Researcher: The target is a bacterial putative restriction endonuclease domain-containing protein, or possibly one domain of it: MTLKTQPQYGFEDYLAAERAGCDVKHEYVNGEVFAMTGASFTHNLIVLNLGSELRARLKGTPCHVLPSDMRVRIEAANAGKYPDLVALCEAPRFHDDRQDVLLNPALIVEVLSASTEAYDRGGKFATYRRLPSLEEYVLVSQHRPLVEVFTRQPDGRWILSETEGLDAEVAFASLGCRVAMREIYDKVDFEQGERGED

The starting binder is a nanobody: QVQLVESGGGLVQAGGSLRLSCAASGFTEPIVKTHWYRQAPGKEREWVAAINNILQRTHYADSVKGRFTISRDNAKNTVYLQMNSLKPEDTAVYYCNVRTFRGTDPNGGYWGQGTQVTVSS

Predicted structure:
């Protein structure tokens, strides 16, 4: 569902429409609304695998990991998004008492698809960097065992670390844990993906 | 062998200050994060503060922001919790929890034995 009014269409208008509900989620950026596409089987599998591994490693800590239904508001970019996973290690802050719009994620994960990859690497990351709370941004490939982690440095720079291969482990400094690539990609068939999923 | 030793607890009057220490030894991996938790009698353990050594960021529970400061002395491999303007509700056993990048530990960390802080009114 595409909402029409611009540039007068504010975040509160978007949120009211999104809360009223339909089967298609929308992202909001500075007056514009974008319908989200459905996720592939492989995309969903990777999200659950990584989410489960993080959940296991975060037990007993203050950190939470949340799935893609958690809306995130990026106030400084006038944006609302649904990351594939979010994690945070402080008390959650919310837009309002409904507690369905998170303000302070420390880590955001996006699982790349061919249709969204350029945006996830470019404009979406630029929007997420406007979150003061964001410590790491994670891009997960669907077509080979590759995870890229952008880590915010104390001086404001971002450093890219790549982990490639099923025998490697990816580190998430913001969360204080490592996850095996083999677990992230459990049951993923890269040869089938290459043949048929473009 | 890994050891975590908390110290610095005690009895203090409301409005006073204490500094807790968490001294770490025997770690073969870099320490990534250190947390302080506390547990008052009859209550669940609650998170208080954290320092991420790699990202050089500190985090605080709302109940202690502005009163407590977490810091690290890399030379001594020790994390401190400076507690100012103490209130009776700060009375608890304080525990440090240290995390490394261990992938096989489901709890992801090491716990000290705790140090008692008692704040009299």
């Amino acid at each position: 569902m595409t909402l029409k009014t611009q540039p007068q269409y504010g975040f509160e208008d978007y949120l009211a429409a999104e809360r009223a509900g339909c089967d298609v989620k929308h992202e909001y950026v500075n007056g514009e609304v974008f319908a989200m596409t459905g996720a592939s089987f492989t995309h969903n599998l990777i999200v659950l695998n990584l989410g489960s591994e993080l959940r296991a490693r975060l037990k007993g800590t203050p950190c939470h990991v949340l799935p893609s239904d958690m809306r995130v508001r990026i106030e400084a970019a006038n944006a609302g998004k649904y990351p594939d996973l979010v994690a945070l290690c402080e008390a959650p802050r919310f837009h309002d008492d409904r507690q369905d719009v998170l303000l302070n994620p420390a880590l955001i994960v996006e699982v790349l698809s061919a249709s969204t990859e350029a945006y996830d690497r470019g404009g979406k990351f630029a929007t997420y960097r406007r979150l003061p709370s964001l410590e790491e941004y994670v891009l997960v490939s669907q077509h080979r065992p590759l995870v890229e982690v952008f880590t915010r440095q104390p001086d404001g720079r971002w450093i890219l670390s790549e982990t490639e291969g099923l025998d490697a482990e990816v580190a998430f400094a913001s969360l204080g844990c490592r996850v095996a690539m083999r677990e992230i990609y459990d049951k993923v068939d890269f040869e089938q993906g290459e043949r048929g999923e473009d | 062998q890994v050891q975590l030793v908390e110290s610095g607890g005690g009895l203090v009057q409301a409005g006073g200050s204490l500094r807790l220490s968490c001294a770490a030894s025997g770690f073969t991996e870099p320490i990534v994060k250190t947390h302080w938790y506390r547990q008052a009698p009859g209550k669940e353990r609650e998170w208080v503060a954290a320092i991420n050594n790699i990202l050089q960021r500190t985090h605080y529970a709302d109940s202690v922001k502005g009163r407590f400061t977490i810091s690290r002395d890399n030379a001594k491999n020790t994390v401190y919790l400076q507690m100012n303007s103490l209130k009776p509700e700060d009375t608890a056993v304080y525990y440090c929890n240290v995390r490394t990048f261990r992938g096989t530990d489901p709890n992801g960390g090491y716990w000290g034995q705790g140090t008692q802080v008692t704040v009299s009114s």

Where does it sit?

Modeller: Numbering each chain sequentially, without an antibody scheme, its CDR2 meets target Glu90, Pro132, Glu135, Pro154 and Ala173. CDR3 covers the target's Ala171 to Arg178 stretch and reaches its helical Arg57, while CDR1 and the framework meet target Gly60, Pro62 and Ser174. All structures and outcomes here are computer predictions, not laboratory measurements.

Researcher: Take the binder's phenylalanine 101 to tyrosine, threonine 104 to arginine and aspartate 105 to glycine. Phe101 rests on target Ala171, Ala173, Cys177 and Arg178, Thr104 grazes target Arg57, and Asp105 has no steady contact. Does this make a stronger partner?

Modeller: No, a roughly equivalent one is predicted, so the start remains the working design. Tyr101 adds target Gly176 and a backbone hydrogen bond to Arg178, but Arg104 sits near the like-charged target Arg57. Binder Trp47 gains target Glu90, while binder Tyr37 loses its bond to target Gly60. These changes may cancel.

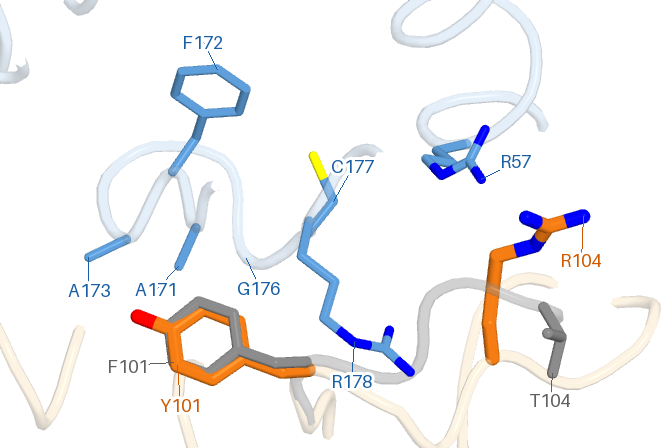
Phenylalanine 101 to tyrosine and threonine 104 to arginine, with old side chains gray, new ones orange, and target residues including Arg57, Ala173 and Arg178 blue. The close-ups each come from a single predicted structure, whose polar contacts are dashed; only those that persist from model to model count as bonds in the text.

Researcher: Is phenylalanine 101 to arginine, replacing the ring on that same patch, bad news for binding?

Modeller: Yes, very bad news in the prediction, and it is dropped. No reliable pose emerges. A flexible positive chain probably suits neither the small nonpolar residues nor target Arg178.

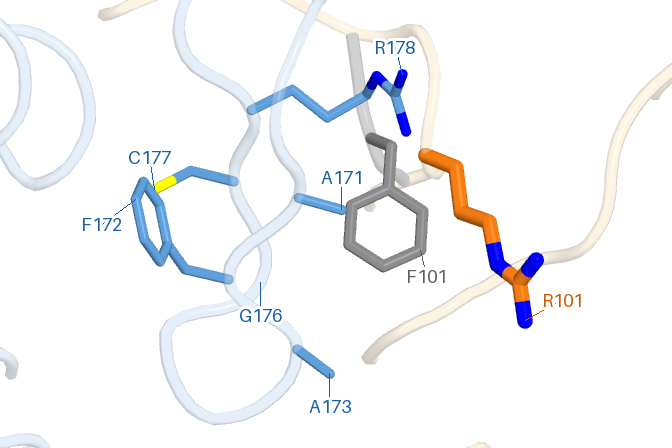
Phenylalanine 101 to arginine, with target Ala171, Ala173 and Arg178.

Researcher: Consider leucine 55 to alanine, arginine 57 to valine and arginine 99 to asparagine. Leu55 lies against target Glu135, Ala173 and Ser174. Binder Arg57 salt-bridges target Glu135 and hydrogen-bonds to the Pro132 backbone. Arg99 touches target Thr61 and bonds to the Arg57 and Gly176 backbones. Would this bind any differently?

Modeller: Yes, far more weakly, as modelled, so it is set aside. The binder has no dependable placement. Shorter side chains probably cannot reach those partners, though no single mutation can be blamed.

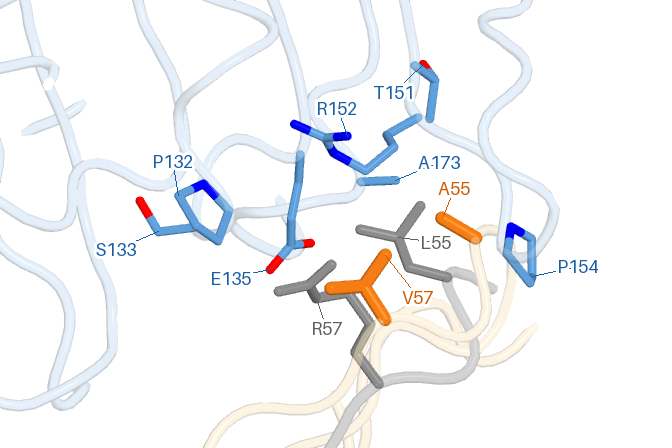
Leucine 55 to alanine and arginine 57 to valine, with target Pro132, Glu135 and Ala173.

Researcher: Would aspartate 105 to glycine alone, at a residue with no steady contact, tighten or loosen the grip?

Modeller: Neither, likely, so the start stays. Gly105 also finds no lasting partner. Binder Arg102 gains a salt bridge to target Glu169, and the Trp47 gain and Tyr37 loss recur, with no evident net benefit.

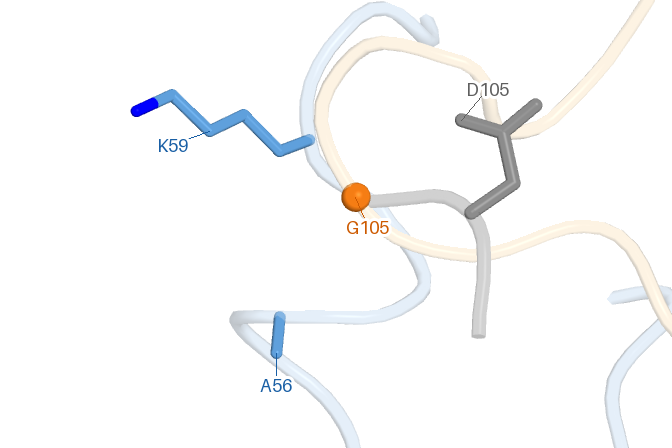
Aspartate 105 to glycine near target Ala56 and Lys59, with the old binder overlaid on the new pose.

Researcher: What about glutamine 56 to glutamate, phenylalanine 101 to tyrosine and arginine 102 to aspartate? Gln56 leans on target Pro154, Phe101 covers its patch, and Arg102 has no steady contact. A stronger partner?

Modeller: Yes, a stronger one is predicted, and it becomes the working design. Glu56 keeps target Pro154, Tyr101 adds target Gly176, and Asp102 brushes target Arg178. Wider ring coverage or a negative charge near that arginine could help, but the mutations share the credit.

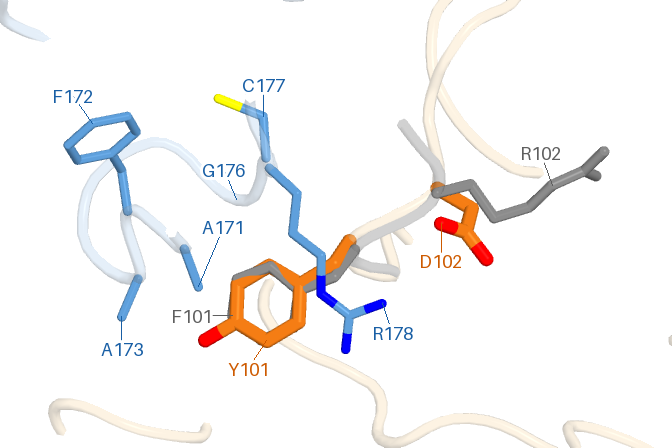
Phenylalanine 101 to tyrosine and arginine 102 to aspartate, with target Ala171, Gly176 and Arg178.

Researcher: Tyr101 now spans target Ala171, Ala173 and Gly176 through Arg178. Is tyrosine 101 to isoleucine bad news?

Modeller: Yes, the computed loss is large, so tyrosine stays. The pose becomes uncertain. Being nonpolar is apparently not enough, and the patch seems to need a broad, flat ring.

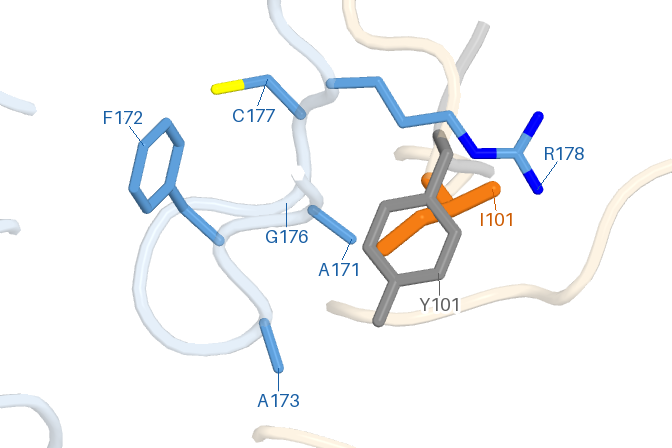
Tyrosine 101 to isoleucine, with target Ala173, Cys177 and Arg178.

Researcher: Take leucine 55 to asparagine, threonine 100 to tyrosine and tyrosine 101 to methionine. Leu55 and Tyr101 both meet target Ala173, and Thr100 skims target Gly176. Would binding differ?

Modeller: Yes, it is expected to be much weaker, and none is kept. No convincing complex forms. Losing the ring at 101 could suffice, but the other mutations may contribute.

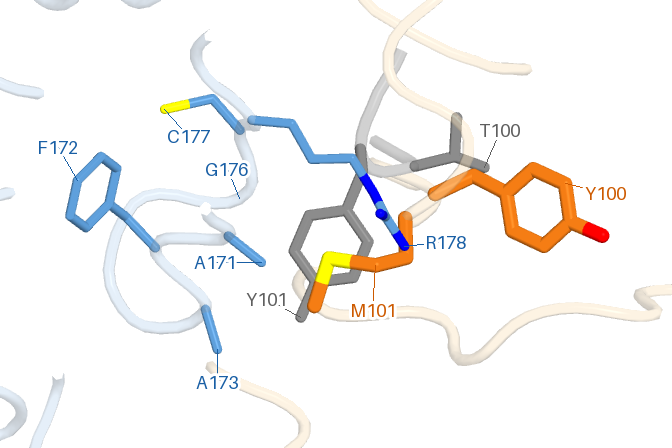
Tyrosine 101 to methionine and threonine 100 to tyrosine, with target Ala171, Gly176 and Arg178.

Researcher: Would threonine 100 to histidine, at that light contact with target Gly176, tighten or loosen the grip?

Modeller: Loosen it, by the prediction, so threonine stays. His100 makes the same faint contact, which leaves the loss unexplained. Threonine may better support the loop's shape.

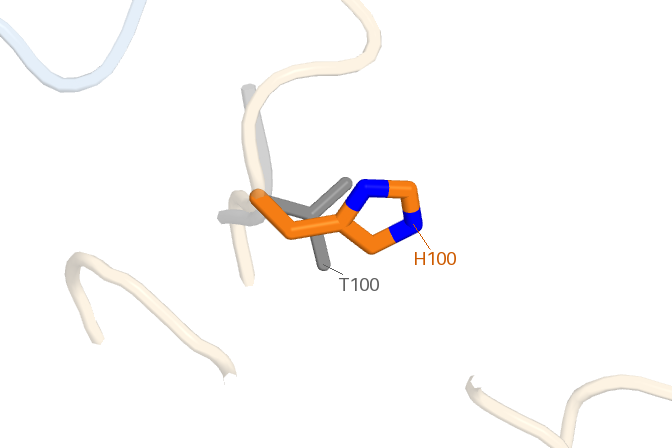
Threonine 100 to histidine, with no target residue close enough to draw.

Researcher: Binder Gly103 just grazes target Arg57. Does glycine 103 to serine give a stronger partner?

Modeller: Yes, a stronger one as modelled, and it joins the working design. Ser103 still only grazes that arginine, so contacts don't explain the gain. Serine might restrain a flexible loop.

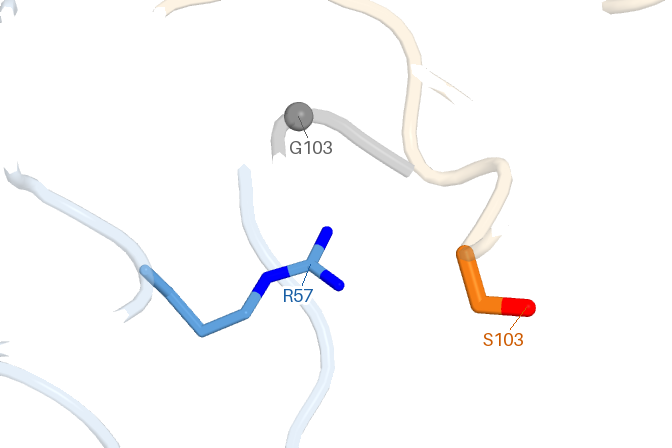
Glycine 103 to serine near target Arg57, with the old binder overlaid on the new pose.

Researcher: Asp105 still lacks a steady partner. Is aspartate 105 to glycine bad news in this design?

Modeller: No, it's very good news for predicted binding, and it is carried forward. Gly105 forms a backbone-to-backbone hydrogen bond with target Arg57, and binder Thr104 settles against target Arg57 and Cys177, although Asp102 nears the like-charged target Glu169. Glycine probably lets the loop bend closer. The same mutation was neutral in the starting design, so its benefit appears to depend on those adopted since.

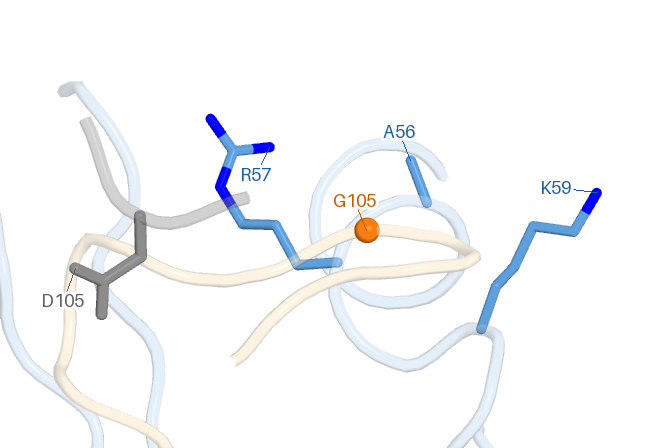
Aspartate 105 to glycine near target Ala56, Arg57 and Lys59, with the old binder overlaid on the new pose.

Researcher: Consider leucine 55 to glutamine, tyrosine 101 to aspartate and threonine 104 to isoleucine. Leu55 and Tyr101 flank target Ala173, and Thr104 meets target Arg57 and Cys177. Would this bind differently?

Modeller: Yes, far more weakly in the prediction, so it is discarded. There is no trustworthy pose. Polar replacements at two nonpolar contacts are a plausible cause, though the effects can't be separated.

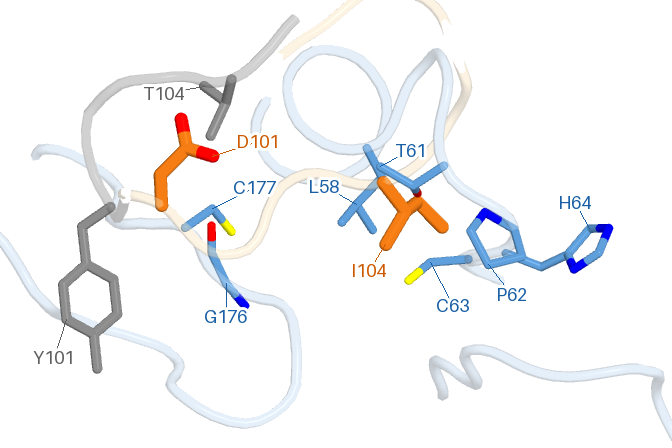
Tyrosine 101 to aspartate and threonine 104 to isoleucine, overlaid on the earlier pose near target Thr61, Gly176 and Cys177.

Researcher: Would threonine 104 to tryptophan, against target Arg57 and Cys177, tighten or loosen the grip?

Modeller: Neither, likely, so threonine stays. Trp104 keeps target Arg57 and trades Cys177 for Ala56. There seems to be room for bulk here, but little reward.

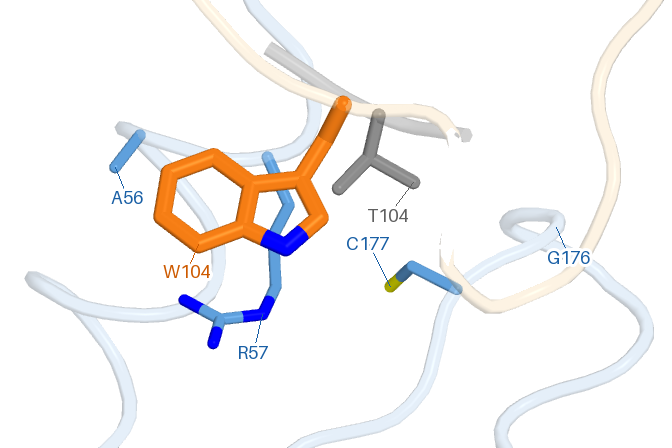
Threonine 104 to tryptophan, with target Ala56, Arg57 and Cys177.

Researcher: What about leucine 55 to tryptophan, arginine 99 to lysine and threonine 104 to arginine? Leu55 sits by target Glu135, Ala173 and Ser174, Arg99 now rests just on target Thr61, and Thr104 touches target Arg57 and Cys177. A stronger partner?

Modeller: No, a much weaker one is predicted, and the working design stands. The placement is unreliable. Tryptophan may crowd the leucine's niche, or Arg104 may repel target Arg57, but neither is isolated.

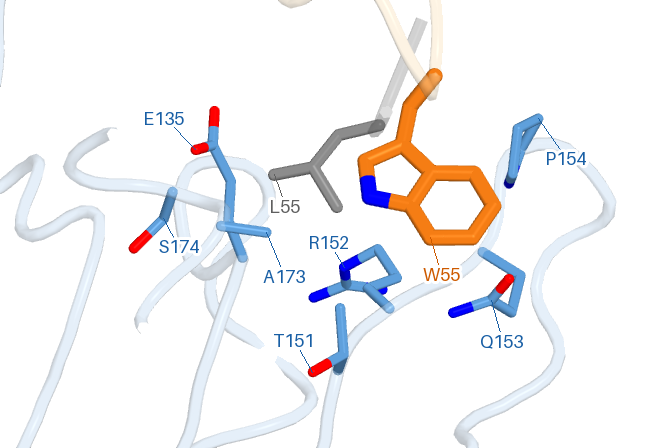
Leucine 55 to tryptophan, overlaid on the earlier pose near target Glu135, Ala173 and Ser174.

Researcher: Take leucine 55 to isoleucine, arginine 57 to histidine and tyrosine 101 to phenylalanine. Leu55 and Tyr101 border target Ala173, and binder Arg57 holds target Glu135 and Pro132. Is this bad news?

Modeller: Yes, predicted binding falls sharply, so it is not kept. Phe101 retains the tyrosine's contacts, but Ile55 loses target Ala173. His57 hydrogen-bonds to target Glu135 but gives up the salt bridge and the Pro132 bond. That points toward CDR2, without proving it.

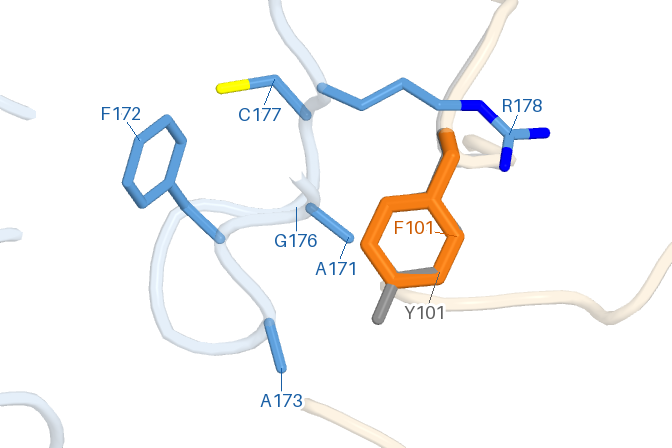
Tyrosine 101 to phenylalanine, with target Ala171, Ala173 and Arg178.

Researcher: Binder Pro106 rests against target Lys59. Would proline 106 to glutamine change binding?

Modeller: No, essentially no difference is expected, so proline stays. Gln106 keeps target Lys59, while binder His35 loses touch with target Pro62. The proline ring appears dispensable.

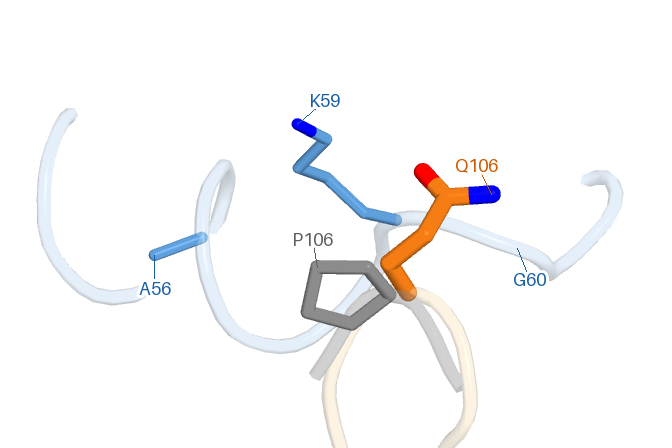
Proline 106 to glutamine, with target Ala56, Lys59 and Gly60.

Researcher: Which design is best overall?

Modeller: The one carrying Glu56, Tyr101, Asp102, Ser103 and Gly105. It is predicted to bind far better than the start, with a confidently modelled interface: QVQLVESGGGLVQAGGSLRLSCAASGFTEPIVKTHWYRQAPGKEREWVAAINNILERTHYADSVKGRFTISRDNAKNTVYLQMNSLKPEDTAVYYCNVRTYDSTGPNGGYWGQGTQVTVSS

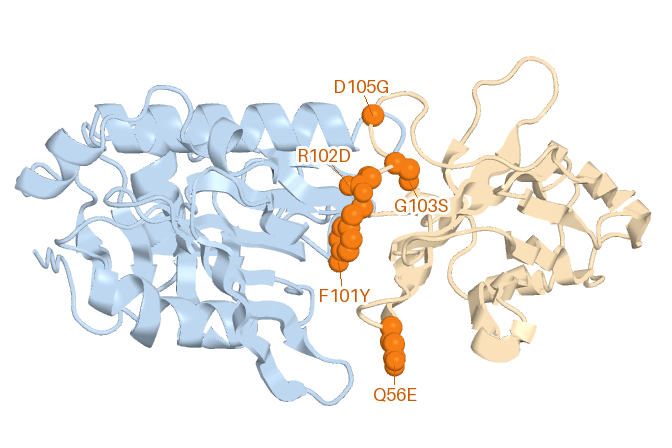
The whole final complex, with the target pale blue, the binder pale orange and side chains that differ from the start as orange spheres.

Researcher: What does this target want from a binder?

Modeller: The predictions favor an aromatic ring at binder position 101, over target Ala171, Ala173 and Gly176 through Arg178. Arginine or isoleucine there is enough to lose the pose. They also favor keeping Leu55 against target Ala173 and binder Arg57 paired with target Glu135, and Arg99 beside target Thr61, though these were only changed in combinations. Around them, binder Lys33, Tyr37, Asn52 and His59 supply hydrogen bonds, untested by mutation.

In CDR3, the favored arrangement has Ser103 and Gly105, with the loop's backbone bonded to target Arg57, and Asp102 salt-bridged to target Arg178. Histidine at 100 is best avoided, while tryptophan at 104 and glutamine at 106 are tolerated without predicted gain.